# Fitting a nanobody to a charged face of Tn3 resolvase

A surface crowded with charges is awkward to bind. Water already satisfies its polar groups, so a binder has to compensate for whatever it displaces. This largely helical site on transposon Tn3 resolvase posed that problem, with acidic and basic side chains mixed among a few hydrophobic ones.

Target sequence: MRLFGYARVSTSQQSLDLQVRALKDAGVKANRIFTDKASGSSTDREGLDLLRMKVEEGDVILVKKLDRLGRDTADMIQLIKEFDAQGVAVRFIDDGISTDGDMGQMVVTILSAVHRLNAGGS

Starting nanobody: QLQLVESGGGLVQAGGSMRLSCAASGSLSRYIIGWHRQAPGKQRELVAAIFRSATDYDDSVKGRFTISRDNTKNTVYLQMNSLKVEDTAVYYCARRGFSSPRFAYWGQGTQVTVSS

Structure prediction before any mutation:
Amino acid sequence: MRLFGYARVSTSQQSLDLQVRALKDAGVKANRIFTDKASGSSTDREGLDLLRMKVEEGDVILVKKLDRLGRDTADMIQLIKEFDAQGVAVRFIDDGISTDGDMGQMVVTILSAVHRLNAGGS
Amino acid sequence: QLQLVESGGGLVQAGGSMRLSCAASGSLSRYIIGWHRQAPGKQRELVAAIFRSATDYDDSVKGRFTISRDNTKNTVYLQMNSLKVEDTAVYYCARRGFSSPRFAYWGQGTQVTVSS
């Protein structure tokens, strides 16, 4: 099991530094932390794409909060589903949510259902 | 089903350059594309990978090889510079979906032979 970290901000380096600190405090090695910073066009997420290329089955991705993964709720849910299919767990430190463990399948199922309802409601 | 076809191999002198092409039958945006190679008597090894704007390289080729893509042609390229005899191998292009743990759908490969 390897721990990876992901952090994302729109503009604030201070907010990015706080997220990275939280990931390190949770035991993520510095060379396994990937970051993105929106700089006008946010179509490229090079940090997330590198993370997606490096993780393997059995790895765990730590994120500080739900809203730090993905651009919006639908994107976040899609990412979680894709990681789950690859055997990669996601844990949200502040929210206390994890896609692995005893309740992990229930969490993935609930998030998938919320995504389906939001797509239909939109 | 997305299909990948390798081309561009051949004979080249050491120190030379060569560009391999991996043509796809459709969009590459959902896939990690990897160039692999297998030298005689050795295991197949990942040389370079690309996913959207992100690229990654094996240490043995870093600084000499460049992976890139042209989305209008659905093609991934491997530009190989400063070629060495040790780079002699069959080169394969393969893909991995984001949710898939392994590269798959291997083509027939393209031979690269580097002479001294």

Every structure was computed, and every binding verdict is a prediction from the modelled interface, not a measurement. Numbering is sequential along each chain rather than following an antibody scheme. Each variant was made from the running best, initially the starting nanobody.

## 1. F98S

This substitution traded phenylalanine for serine in CDR3, the binder's third variable loop. The starting design had no reliable placement on the target, so F98 had no known partners. For predicted binding, F98S was about neutral. The variant could not be placed either, so it revealed little, and F98 stayed.

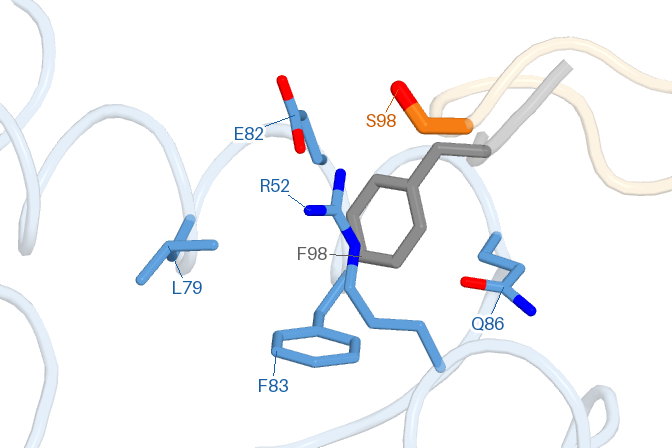
F98S beside target R52, E82 and Q86, with the old side chain gray, the new one orange and target residues blue. The close-ups each come from a single predicted structure, whose polar contacts are dashed; the description keeps to bonds found in a majority of the models.

## 2. P101Q

Glutamine replaced CDR3's P101, whose contacts were likewise unknown. Per the model, binding moved upward relative to the running best. The nanobody now adopted a defined position, with Q101 against target E56. Removing proline may have freed the loop while adding a polar side chain suited to this surface. P101Q was carried forward.

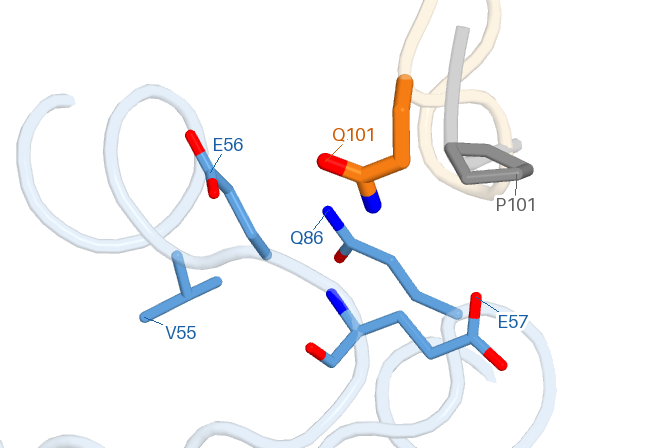
P101Q with target V55, E56, E57 and Q86.

## 3. R52W

Consider R52W in CDR2, where the binder's arginine rested on target D49, near the like charges of target R45 and R52. Predicted affinity was sharply lowered, and no dependable pose remained. Tryptophan's bulk may have outweighed any relief from repulsion.

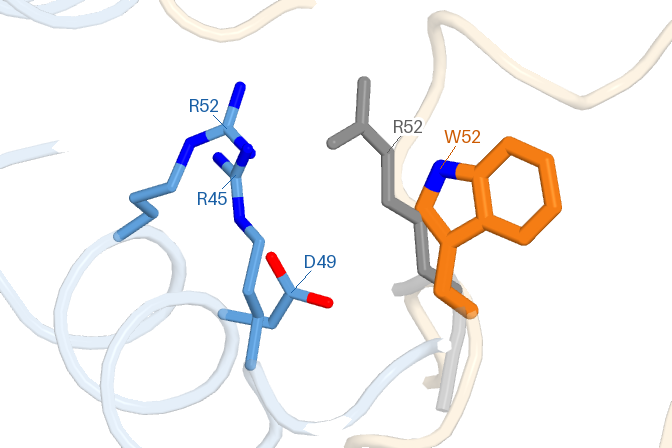
Binder R52W with target R45, D49 and R52.

## 4. R52Y

The same binder arginine, lying against target D49, became tyrosine. Judged against the running best, the modelled hold was neither much firmer nor much looser. Y52 still met D49 and removed the like-charge pairings, but binder F98 lost touch with target R52, and binder S99 with target A85. These effects perhaps cancelled, and arginine stayed.

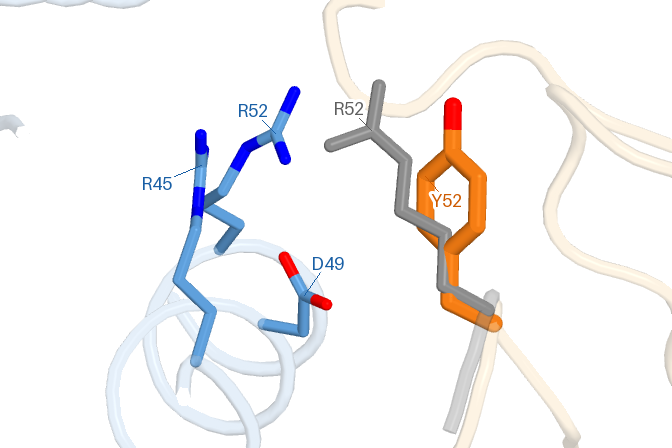
Binder R52Y with target R45, D49 and R52.

## 5. F51L

Leucine replaced CDR2's F51, which sat against target D49, R52 and M53. The prediction was that this left the binder binding more tightly.

L51 kept those partners. Elsewhere, binder R52 was no longer near target R45 or pressed against D49, and binder R96 lost a hydrogen bond to the target's M53 backbone. A smaller hydrophobic side chain may have fitted better while indirectly easing repulsion. F51L joined P101Q in the running best.

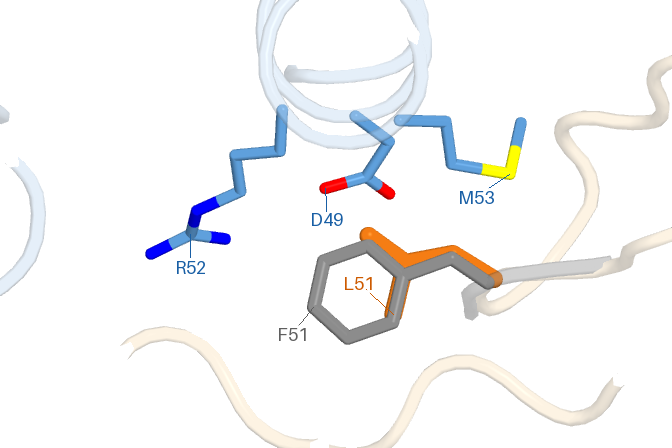
F51L with target D49, R52 and M53.

## 6. F98E

Glutamate replaced binder F98, which now leaned on target R52 and E82 while its backbone hydrogen-bonded to Q86. The computed interaction lost much of its strength, and the nanobody had no convincing placement. Burying a negative charge beside target E82 probably cost more than target R52 could repay.

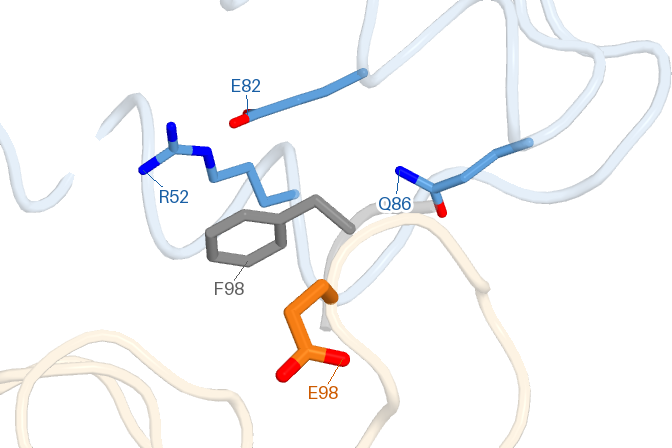
F98E overlaid on the earlier pose, with target R52, E82 and Q86.

## 7. S100G

CDR3's S100, which only grazed target Q86, became glycine. For predicted binding, this was strongly detrimental. G100 still grazed Q86, but binder F98 lost its contact with target E82 and its backbone hydrogen bond to Q86. Glycine's flexibility may have unsettled the loop.

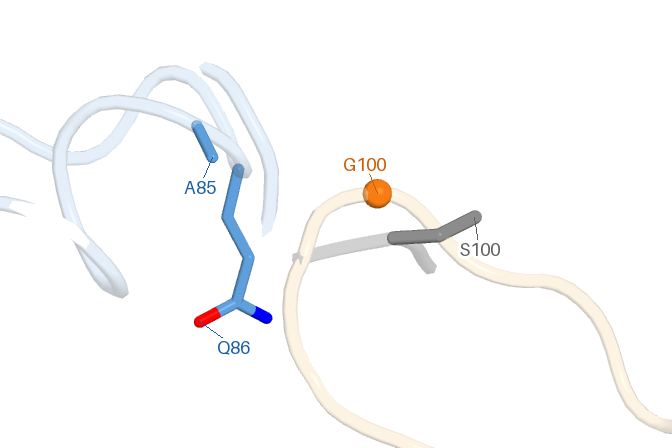
S100G with target A85 and Q86.

## 8. S53Y

Tyrosine replaced CDR2's S53, which lightly brushed target T43 and E46. Modelled binding moved steeply downward, leaving no trustworthy pose. There was probably too little room for a ring at this edge of the site.

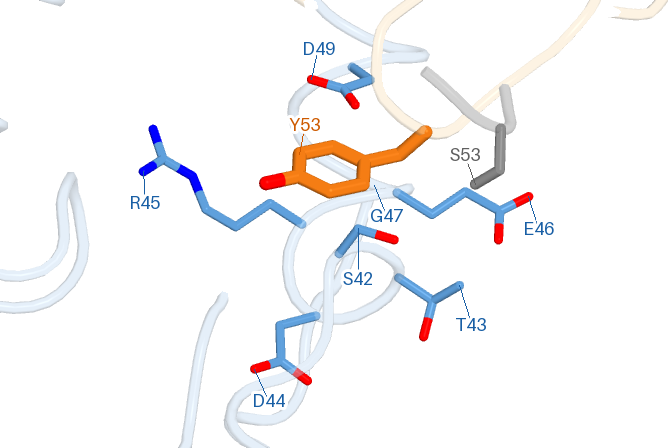
S53Y overlaid on the earlier pose, with target residues including T43, D44, R45 and E46.

## 9. F98L

Consider F98L, which removed the binder ring lying on target R52 and E82, at a position whose backbone bonded to Q86. Relative to the running best, predicted affinity was greatly raised.

L98 kept the R52 contact and the hydrogen bond but no longer lay against E82. A compact nonpolar side chain may suit the hydrocarbon stem of the target's arginine without screening the nearby glutamate from water. The running best became F51L/F98L/P101Q.

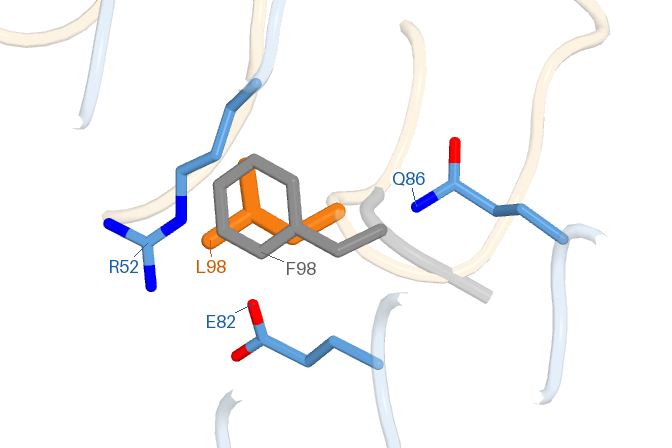
F98L with target R52, E82 and Q86.

## 10. S29I

Isoleucine replaced CDR1's S29, which had no persistent target contact. The variant's predicted hold was about as firm as before. I29 found no partner either, presumably being too far from the interface, and was not kept.

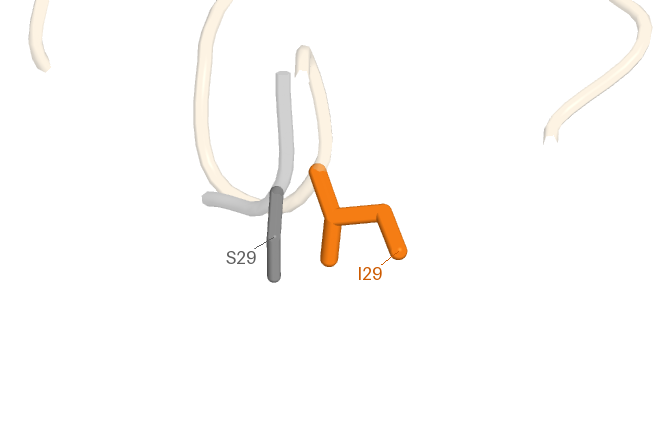
S29I, with no target residue close enough to draw.

## 11. L51Y

Binder L51, nestled against target D49, R52 and M53, became tyrosine. By prediction, this left the binder binding far less tightly.

Y51 retained D49 and M53 but lost target R52. The salt bridge from binder R52 to target D49 disappeared, as did hydrogen bonds from binder R96 and Q101 to the target backbone at R52 and V55. Instead, R96 bonded to the target's M53 backbone, and binder D56 met target L50. The larger side chain seems to have shifted the whole interface.

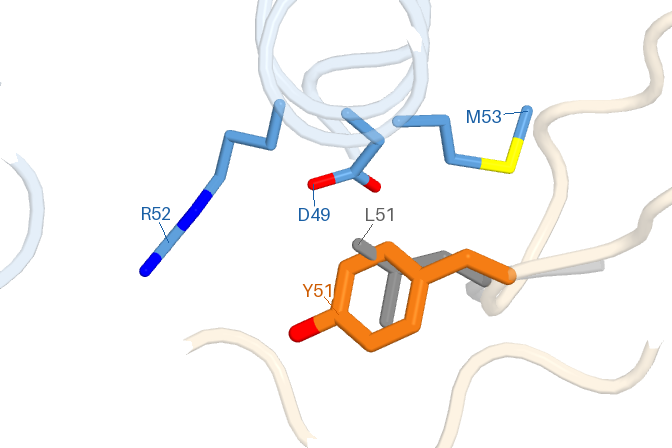
L51Y with target D49, R52 and M53.

## 12. D56W

Tryptophan replaced CDR2's D56, which formed a salt bridge with target K54. The computed interaction weakened greatly against the running best, and no reliable pose emerged. The lost charge pair, the added bulk or both could have been responsible.

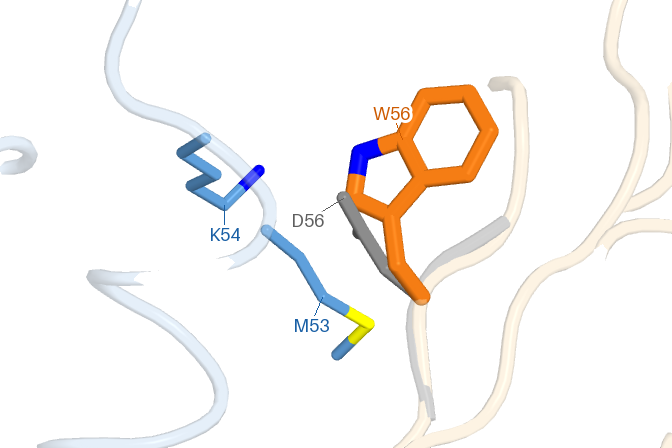
D56W overlaid on the earlier pose, with target M53 and K54.

## 13. R96Y

CDR3's R96, which hydrogen-bonded to the backbone of target R52, became tyrosine. For modelled binding, R96Y was highly detrimental, and the nanobody's placement became uncertain. A rigid ring probably could not reproduce arginine's flexible reach to the backbone.

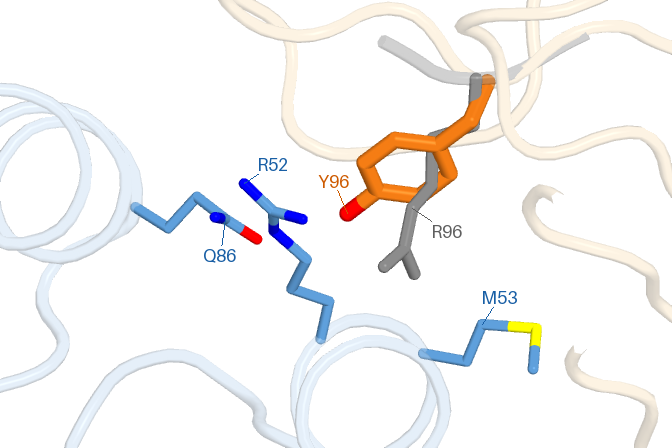
R96Y overlaid on the earlier pose, with target R52, M53 and Q86.

## 14. S53T

Threonine replaced binder S53, which by now skimmed target D44 and E46. Per the model, binding moved neither clearly up nor down. T53 made the same faint contacts, suggesting room for a methyl group where tyrosine had been too much. Serine stayed.

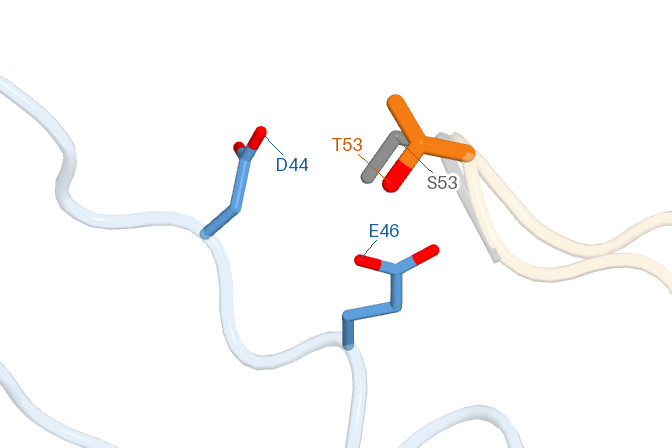
S53T with target D44 and E46.

## 15. L98H

Consider L98H, where the binder's leucine lay on target R52 and bonded through its backbone to Q86. Predicted affinity was lowered substantially. H98 kept both interactions and added target E82, but binder Q101 lost its hydrogen bond to the target's V55 backbone. The polar ring may have displaced the loop, and reaching E82 evidently did not compensate.

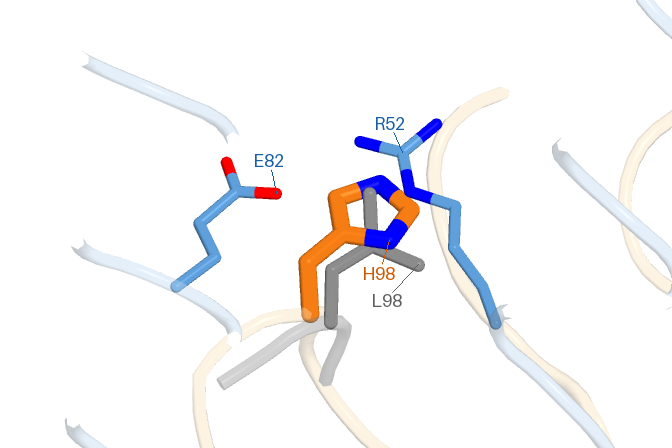
L98H with target R52 and E82.

## 16. L98N

Asparagine, similar in size but polar, replaced the same leucine at target R52 and Q86. Judged against the running best, the modelled hold was much looser. N98 made no lasting target contact, suggesting that leucine's hydrophobicity mattered as well as its size.

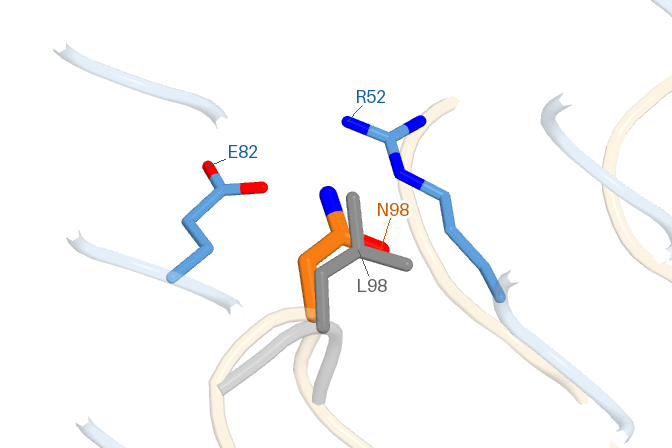
L98N with target R52 and E82.

## 17. R96G

Glycine replaced binder R96, the hydrogen-bond partner of the target's R52 backbone. This was predicted to leave the binder attached far less tightly. No credible pose survived, plausibly because glycine had no side chain to span the gap.

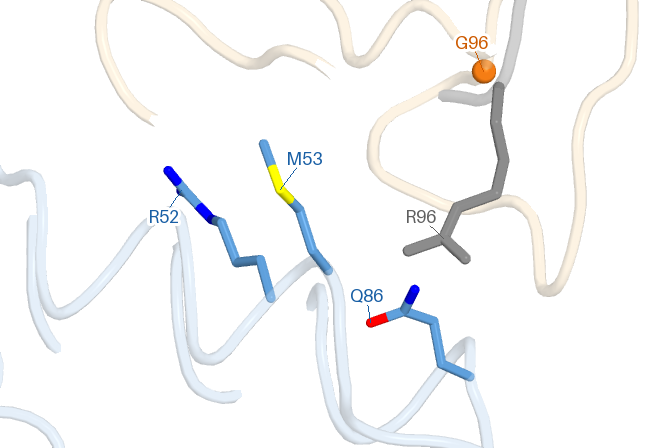
R96G with target R52, M53 and Q86.

## 18. Q101L

Leucine replaced binder Q101, which hydrogen-bonded to the target's V55 backbone and rested against E56 and Q86. The predicted interaction lost strength against the running best. L101 touched target E57 and Q86, but the hydrogen bond was gone. Glutamine's amide therefore probably offered something beyond the removal of proline.

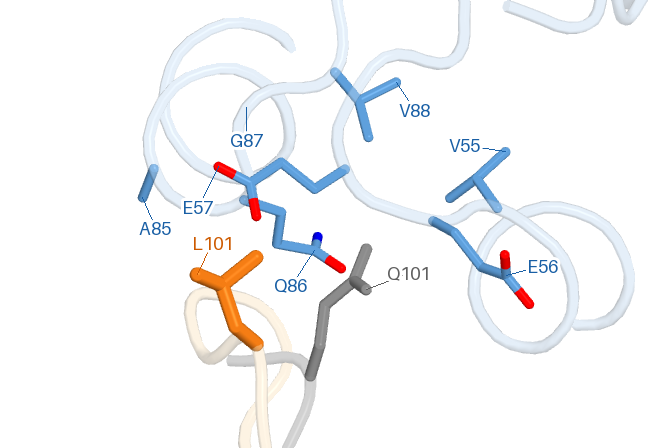
Q101L with target residues including V55, E56, E57 and Q86.

## 19. R96S

Serine replaced binder R96, again altering the link to the target's R52 backbone. For predicted binding, R96S was severely detrimental, and the nanobody had no well-defined position. Serine can donate a hydrogen bond, but was probably too short to make this one.

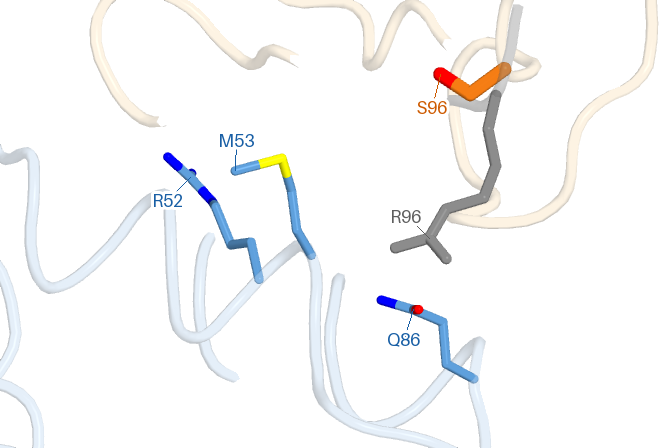
R96S overlaid on the earlier pose, with target R52, M53 and Q86.

## What this target wants from a binder

The overall best was F51L/F98L/P101Q, with a confidently modelled interface and far better predicted binding than the start.

Final sequence: QLQLVESGGGLVQAGGSMRLSCAASGSLSRYIIGWHRQAPGKQRELVAAILRSATDYDDSVKGRFTISRDNTKNTVYLQMNSLKVEDTAVYYCARRGLSSQRFAYWGQGTQVTVSS

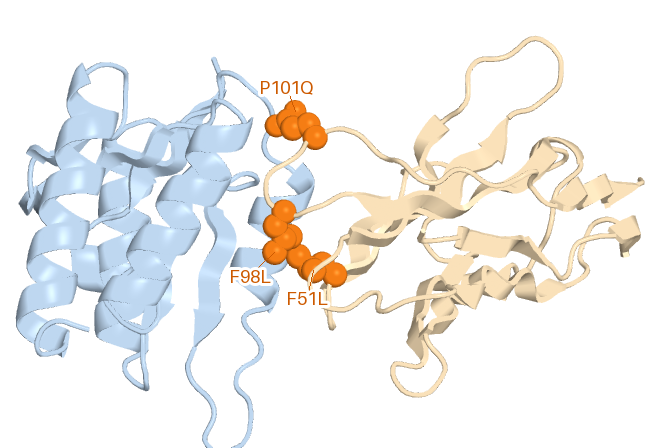
The final complex, with the target pale blue, the binder pale orange and the side chains changed from the start as orange spheres.

The predictions favored moderately sized hydrophobic side chains around target R52: leucine at binder position 51, which also met target D49 and M53, and leucine at 98. The aromatic rings tried fared worse at both, as did glutamate and asparagine at 98. Binder I32 added packing against target M53, and binder A54 against D49 and L50, though neither was varied.

They also favored long hydrogen-bond donors that reached the target's backbone, namely binder R96 at target R52 and binder Q101 at target V55. An acidic residue at binder 56 matched target K54, although only tryptophan was tried in its place. Binder R52 paired with target D49, but tyrosine did about as well there in an earlier design.

The changes to avoid, by these predictions, were tryptophan at binder 52 or 56, a large ring at 53, glycine at 100 and replacement of R96 or Q101. Even on this charged face, the favored design combined compact nonpolar packing with well-placed polar bonds.